# Recognition of a Helical Surface on an RNA-Directed DNA Polymerase

A phenylalanine ring projected from one of the target's helices, near a tryptophan and a stretch of aliphatic side chains bordered by positive charges. The target was an RNA-directed DNA polymerase from Trifolieae, possibly a single domain of it, and the binder was a helical protein of 94 residues. Every structure and binding effect described here was computed rather than measured.

Target sequence: MGSKWDIEKFTGLNDFGLWKVKMQAVLIQQKCEKALKGEGALPVTMSQEEKTEMVDKARSAIVLCLV

Starting binder, the first lead: SLLKKFERLDKAMNSFLNDARDAMEKVLEMLESGDVDFKLLDKSYKKAEKSFKNVLKKIEKVGKKKAEDYFIIAKFTFNVLEDLVAEAIDLANN

Folding the sequences together gives this model.
């Protein structure tokens, strides 16, 4: 079960800083925050399957924080 | 001043995130329905691309090291949109 953060949608107001902090906390809790820098920034010791899963988790989290 | 440059970057980032959200909403609706509106898809993508490029311009004014978090988030978000758009195009062609 993933964490039950109340994912605050991006409102388009002057709250990017707060929204960013909350979004990054979700990514840290889902253990995929490193994927933000791209797959190439992930440790070479990770299998391709692990890298793909982490990127997919981060991709999904971004969509949930925006949409 | 640097404060003014960050204020402009914030505005550009907000614009981009709004455009990216709007585009993602439309693409996700197309993927869910199976009905791809290429004109709407293209228009929405190009709007988000234009605002993304504006964010990059403002990041350059602030300095990439000082605006690193803006760059990381904007680039990742735009790449996610690109992937969703590619999925919609692939759905329409298959």

That ring, the target's Phe16, lay against Met13 and Leu17 of the binder's first helix and Tyr70 and Ile73 of its third. Farther along, the first helix met the target's Leu66 and Val67, while the third formed salt bridges with its Lys20 and Arg59.

## Candidate 1

Mutating Tyr70 to Gln, Ile73 to Glu and Asp83 to Tyr yielded a far looser predicted binder than the current lead. No reliable pose emerged. Originally, Tyr70 and Ile73 covered the target's Phe16, and Asp83 paired with its Arg59. Placing polar groups at a nonpolar contact and removing a salt bridge could both have contributed.

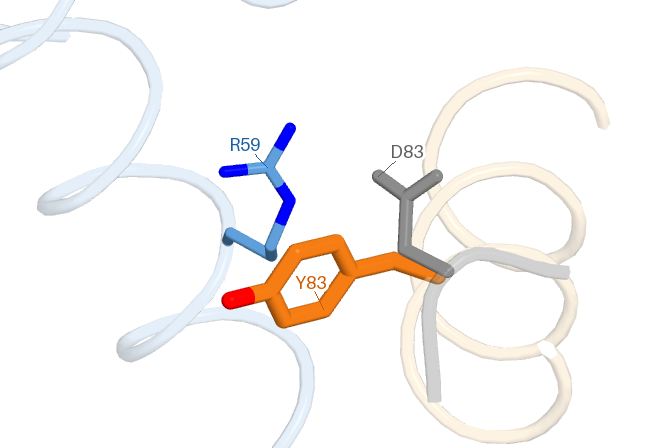
Asp83 to Tyr near the target's Arg59, with the variant laid onto the earlier pose, the old side chain gray, the new one orange and target residues blue. The close-ups each come from a single predicted structure, whose polar contacts are dashed; only those that persist from model to model count as bonds in the text.

## Candidate 2

The Glu25 to Lys variant was expected to bind about as well as the current lead, which stayed in place. Both side chains rested on the target's Val67, suggesting that this contact used their hydrocarbon stems, whatever the charge at the tip.

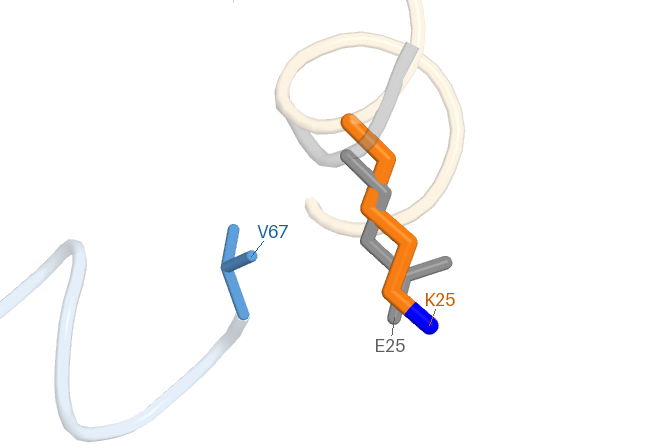
Glu25 to Lys beside the target's Val67.

## Candidate 3

With Met13 to Leu, Asn14 to Thr and Leu17 to Arg, the variant was a far worse predicted binder than the current lead. Leu13 still met the target's Phe16, but positions 14 and 17 lost its Phe10. Arg17 brought a charge among the target's Phe16, Trp19 and Leu66, a plausible penalty that could not be separated from the other mutations.

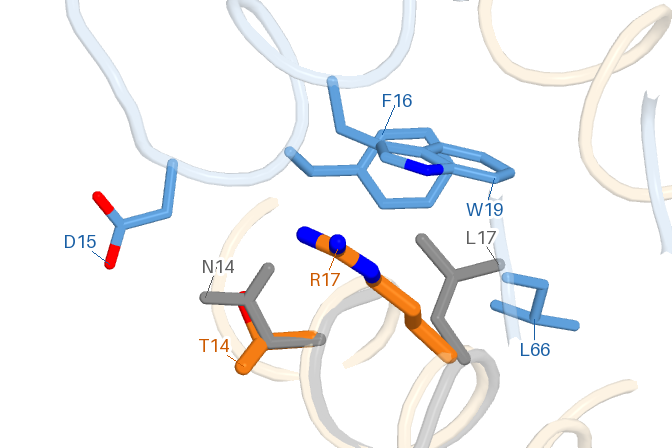
Leu17 to Arg and Asn14 to Thr near the target's Asp15, Phe16, Trp19 and Leu66, with the old binder laid onto the new pose.

## Candidate 4

With Thr77 changed to Val, the binder's hold was predicted to tighten, and this variant became the current lead. Threonine had touched the target's Ile62, whereas valine met its Leu66. Valine keeps threonine's branched shape but has a methyl in place of the hydroxyl, which probably suited these nonpolar surroundings.

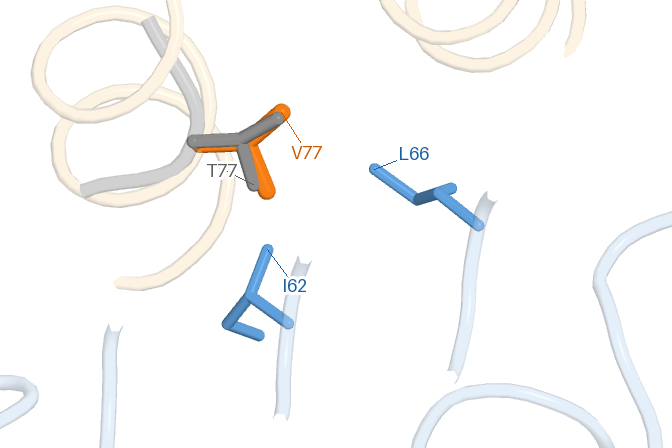
Thr77 to Val near the target's Ile62 and Leu66.

## Candidate 5

Tyr70 to Glu, Ile72 to Leu and Phe76 to Gly together gave a much looser modelled complex than the current lead. Phe76 had nestled among the target's Ala35, Leu36, Ala58, Arg59 and Ile62; glycine only grazed Leu36 and Ile62. Leu72 kept the target's Lys37 but lost Leu36, and Glu70 put a charge beside its Phe16. The missing ring was a likely cause, though it was not tested alone.

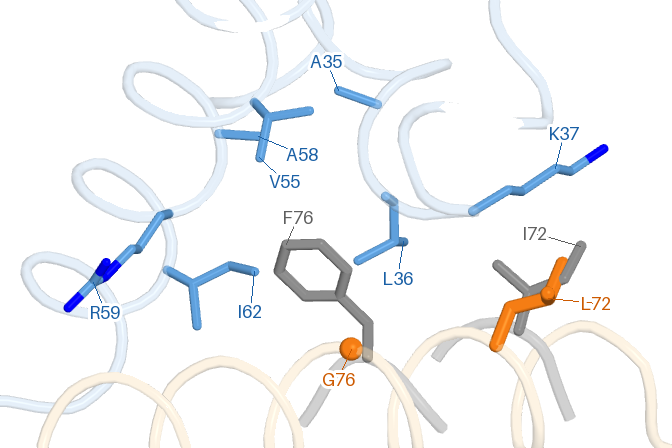
Phe76 to Gly and Ile72 to Leu near the target's Ala35, Leu36, Lys37, Ala58, Arg59 and Ile62.

## Candidate 6

Glu25 to Lys, now in the Val77 background, was predicted to bind about as well as the current lead and was not retained. Lysine again took over glutamate's contact with the target's Val67.

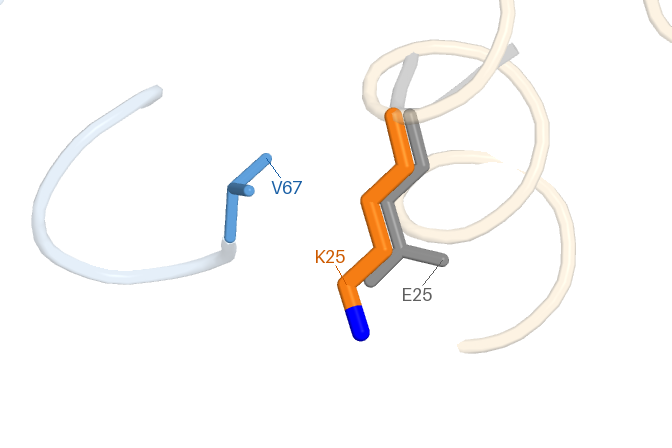
Glu25 to Lys next to the target's Val67.

## Candidate 7

The Tyr70 to Met variant was computed to be about as good a binder as the current lead, so tyrosine stayed. Methionine preserved the contact with the target's Phe16, suggesting that a flexible nonpolar chain could stand in for the ring. Elsewhere, the binder's Asn14 reached Phe16 and its Val77 lost the target's Leu66.

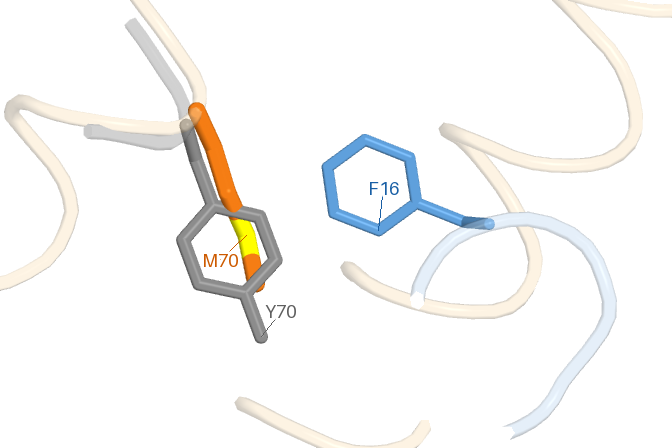
Tyr70 to Met against the target's Phe16.

## Candidate 8

When Asn18 to Ser, Glu25 to Ser and Phe76 to Met were combined, the predicted hold loosened greatly. Ser18 gave up marginal contacts, and Ser25 scarcely reached the target's Val67. Met76 kept the target's Leu36 and Ile62 and gained Met23, but lost Ala35, Ala58 and Arg59. A new salt bridge from the binder's Glu87 to Arg59 apparently could not offset the thinner packing.

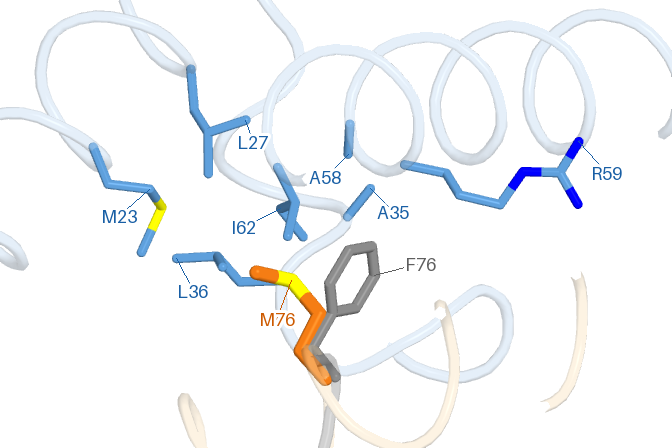
Phe76 to Met among the target's Met23, Ala35, Leu36, Ala58, Arg59 and Ile62.

## Candidate 9

Lys11 to Ile, Val27 to Thr and Ile59 to Val, applied to the binder together, yielded tighter predicted binding, and all three were carried forward. None of these positions touched the target consistently before or after, so their contacts did not explain the gain. The pose shifted, and the binder's Val77 lost the target's Leu66. In the new lead, Asn14 hydrogen-bonded to the backbone of the target's Phe16, and Arg21 lay against its Trp5.

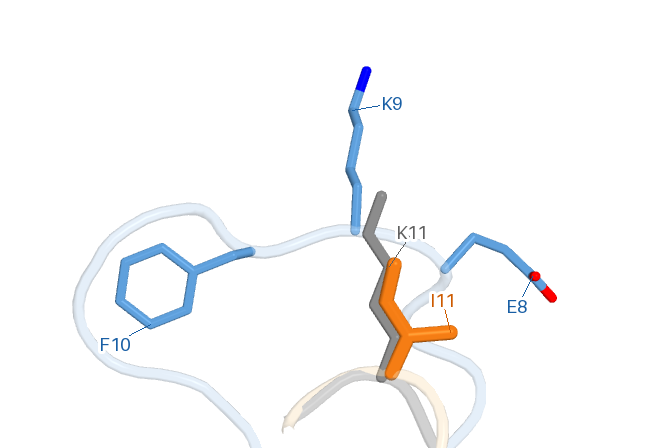
Lys11 to Ile with the target's Glu8, Lys9 and Phe10, the old binder laid onto the new pose.

## Candidate 10

The Leu28 to Gln variant was expected to bind less tightly than the current lead. Leucine had packed against the target's Val67, whereas glutamine only brushed Val63 and Val67. A polar amide was probably a poor partner for these valines.

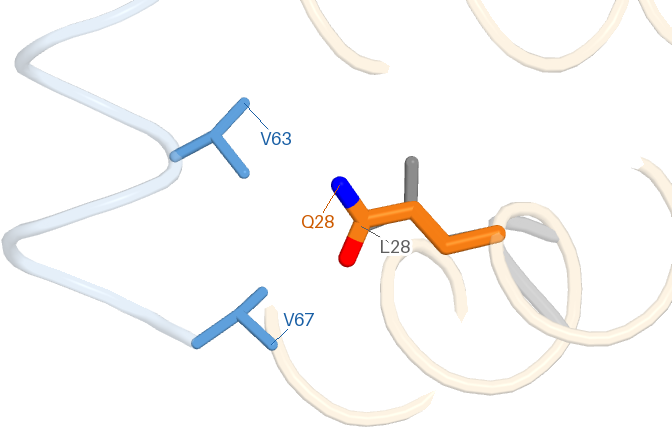
Leu28 to Gln near the target's Val63 and Val67.

## Candidate 11

With Glu25 changed to Gln, the variant was as good a predicted binder as the current lead, and glutamate remained. The neutral side chain still leaned on the target's Val67, further evidence that charge mattered little here.

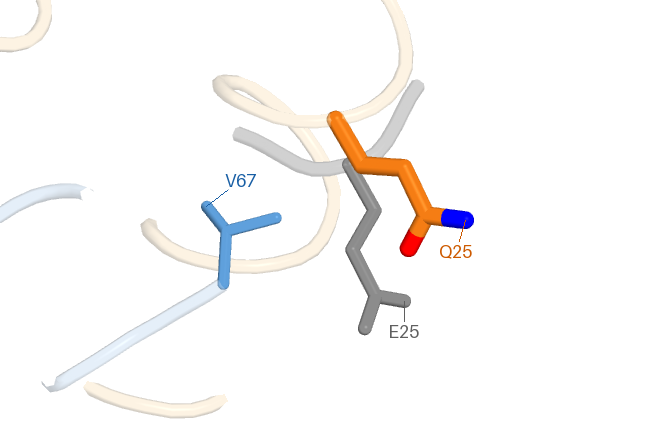
Glu25 to Gln beside the target's Val67.

## Candidate 12

Once Leu28 was changed to Glu, the modelled hold loosened. Like glutamine, glutamate made only glancing contact with the target's Val63 and Val67. The pose shifted, bringing the binder's Asn14, Leu17 and Arg21 to the target's Phe10, but this apparently did not make up for leucine's lost packing.

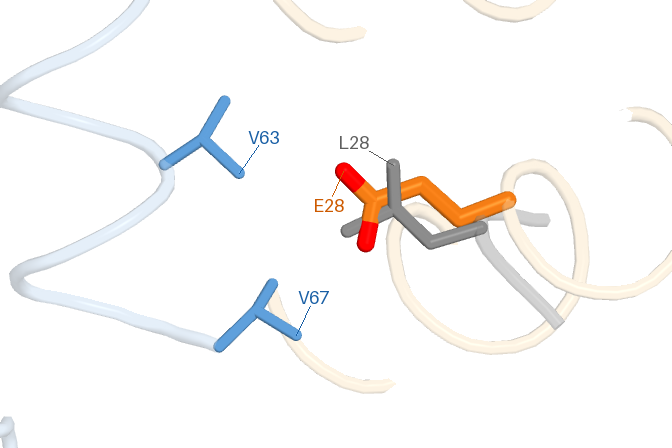
Leu28 to Glu near the target's Val63 and Val67.

## Candidate 13

Met13 to Ile, Leu17 to Gln and Ile73 to Leu yielded a far looser predicted binder, with no dependable pose. All three original side chains had touched the target's Phe16, and Leu17 and Ile73 also shared its Trp19. Reshaping two members of this cluster while making the third polar may have disrupted its fit.

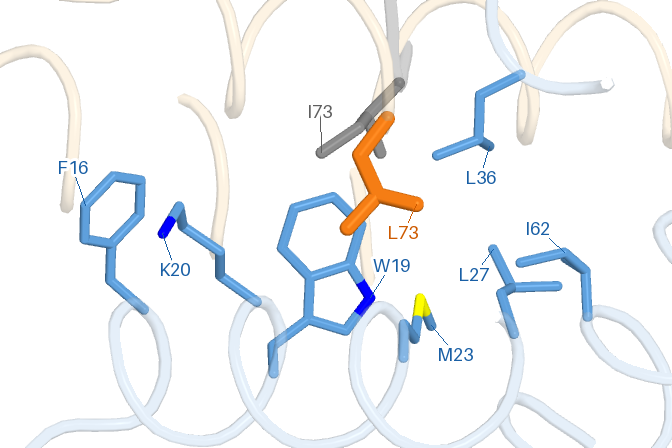
Ile73 to Leu with the target's Phe16, Trp19, Lys20 and Met23.

## Candidate 14

The variant carrying Ile11 to Leu, Met13 to Phe and Glu25 to Arg was expected to bind far less tightly than the current lead. Leu11 stayed clear of the target, and Arg25 kept its Val67. Phe13 reached the target's Trp19 as well as Phe16, but the binder's Leu17 lost Phe16 and its Asn14 lost the backbone hydrogen bond. The added ring may have displaced these neighbors, although it was not tested alone.

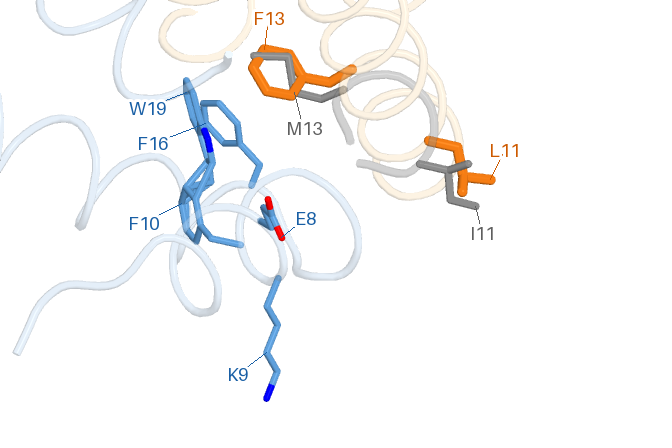
Met13 to Phe and Ile11 to Leu with the target's Phe10, Phe16 and Trp19.

## Candidate 15

With Ile73 changed to Trp, the variant was a far worse predicted binder than the current lead. Tryptophan kept isoleucine's contacts with the target's Phe16, Trp19, Lys20 and Met23 and added Gln24, Leu27 and Leu36. Meanwhile, the binder's Leu17 lost the target's Leu66. The indole was probably too bulky for this site, touching more residues while fitting less well.

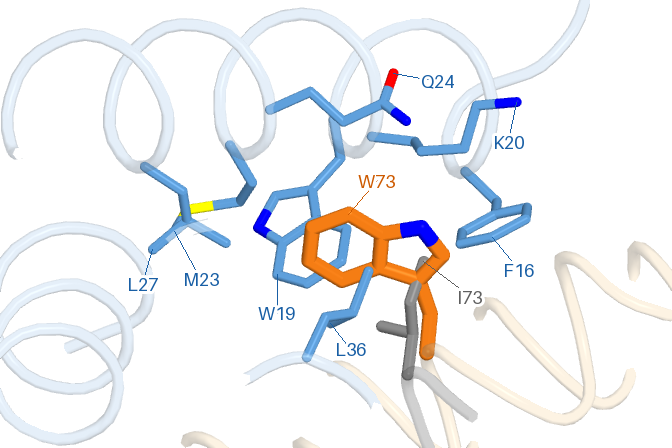
Ile73 to Trp among the target's Phe16, Trp19, Lys20, Met23, Gln24, Leu27 and Leu36.

## Candidate 16

Given Leu17 to Phe, Arg21 to Trp and Glu25 to Leu, the hold was predicted to loosen greatly, and no pose could be assigned with confidence. Leu17 and Arg21 had shared the target's Leu66, while Glu25 touched its Val67. Two large rings a helical turn apart may have crowded the interface, but individual effects remained unresolved.

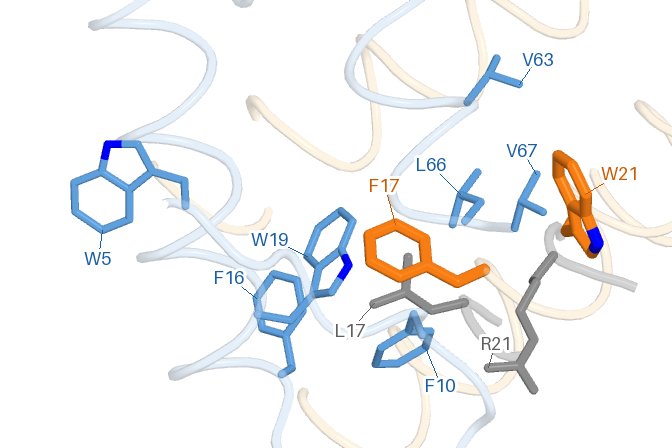
Arg21 to Trp and Leu17 to Phe with the target's Trp5, Phe16, Trp19 and Leu66.

## What the target asked of a binder

The best design was candidate 9, which combined Lys11 to Ile, Val27 to Thr, Ile59 to Val and Thr77 to Val. It had a confidently modelled interface and was predicted to bind far better than the starting binder.

Final sequence: SLLKKFERLDIAMNSFLNDARDAMEKTLEMLESGDVDFKLLDKSYKKAEKSFKNVLKKVEKVGKKKAEDYFIIAKFVFNVLEDLVAEAIDLANN

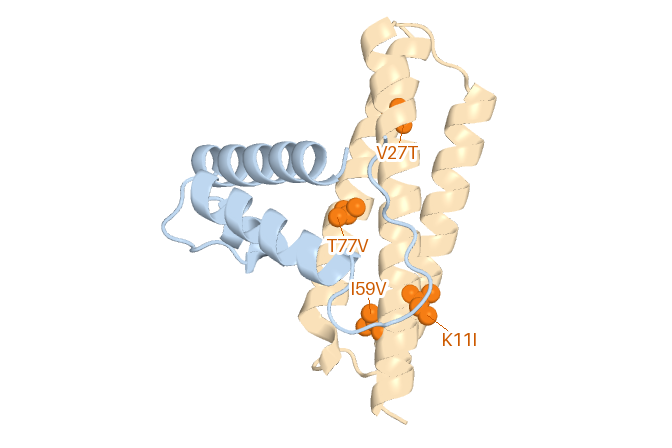
The final complex, with the target pale blue, the binder pale orange and side chains that differ from the start as orange spheres.

The predictions favored moderately sized nonpolar side chains around the target's Phe16 and Trp19, supplied by the binder's Met13, Leu17 and Ile73, with tyrosine or methionine at position 70. They also favored Phe76 against the target's Leu36 and Ile62, Leu28 against its Val67, and valine over threonine at binder position 77. The binder's Asp69 and Asp83 complemented the target's Lys20 and Arg59, though neither salt bridge was tested alone. Binder position 25 accepted glutamate, lysine or glutamine.

The clearest things to avoid were tryptophan at binder position 73 and glutamine or glutamate at 28. Polar residues at 17 or 73, added rings along the first helix and removal of the ring at 76 were also disfavored, but only in combination with other mutations.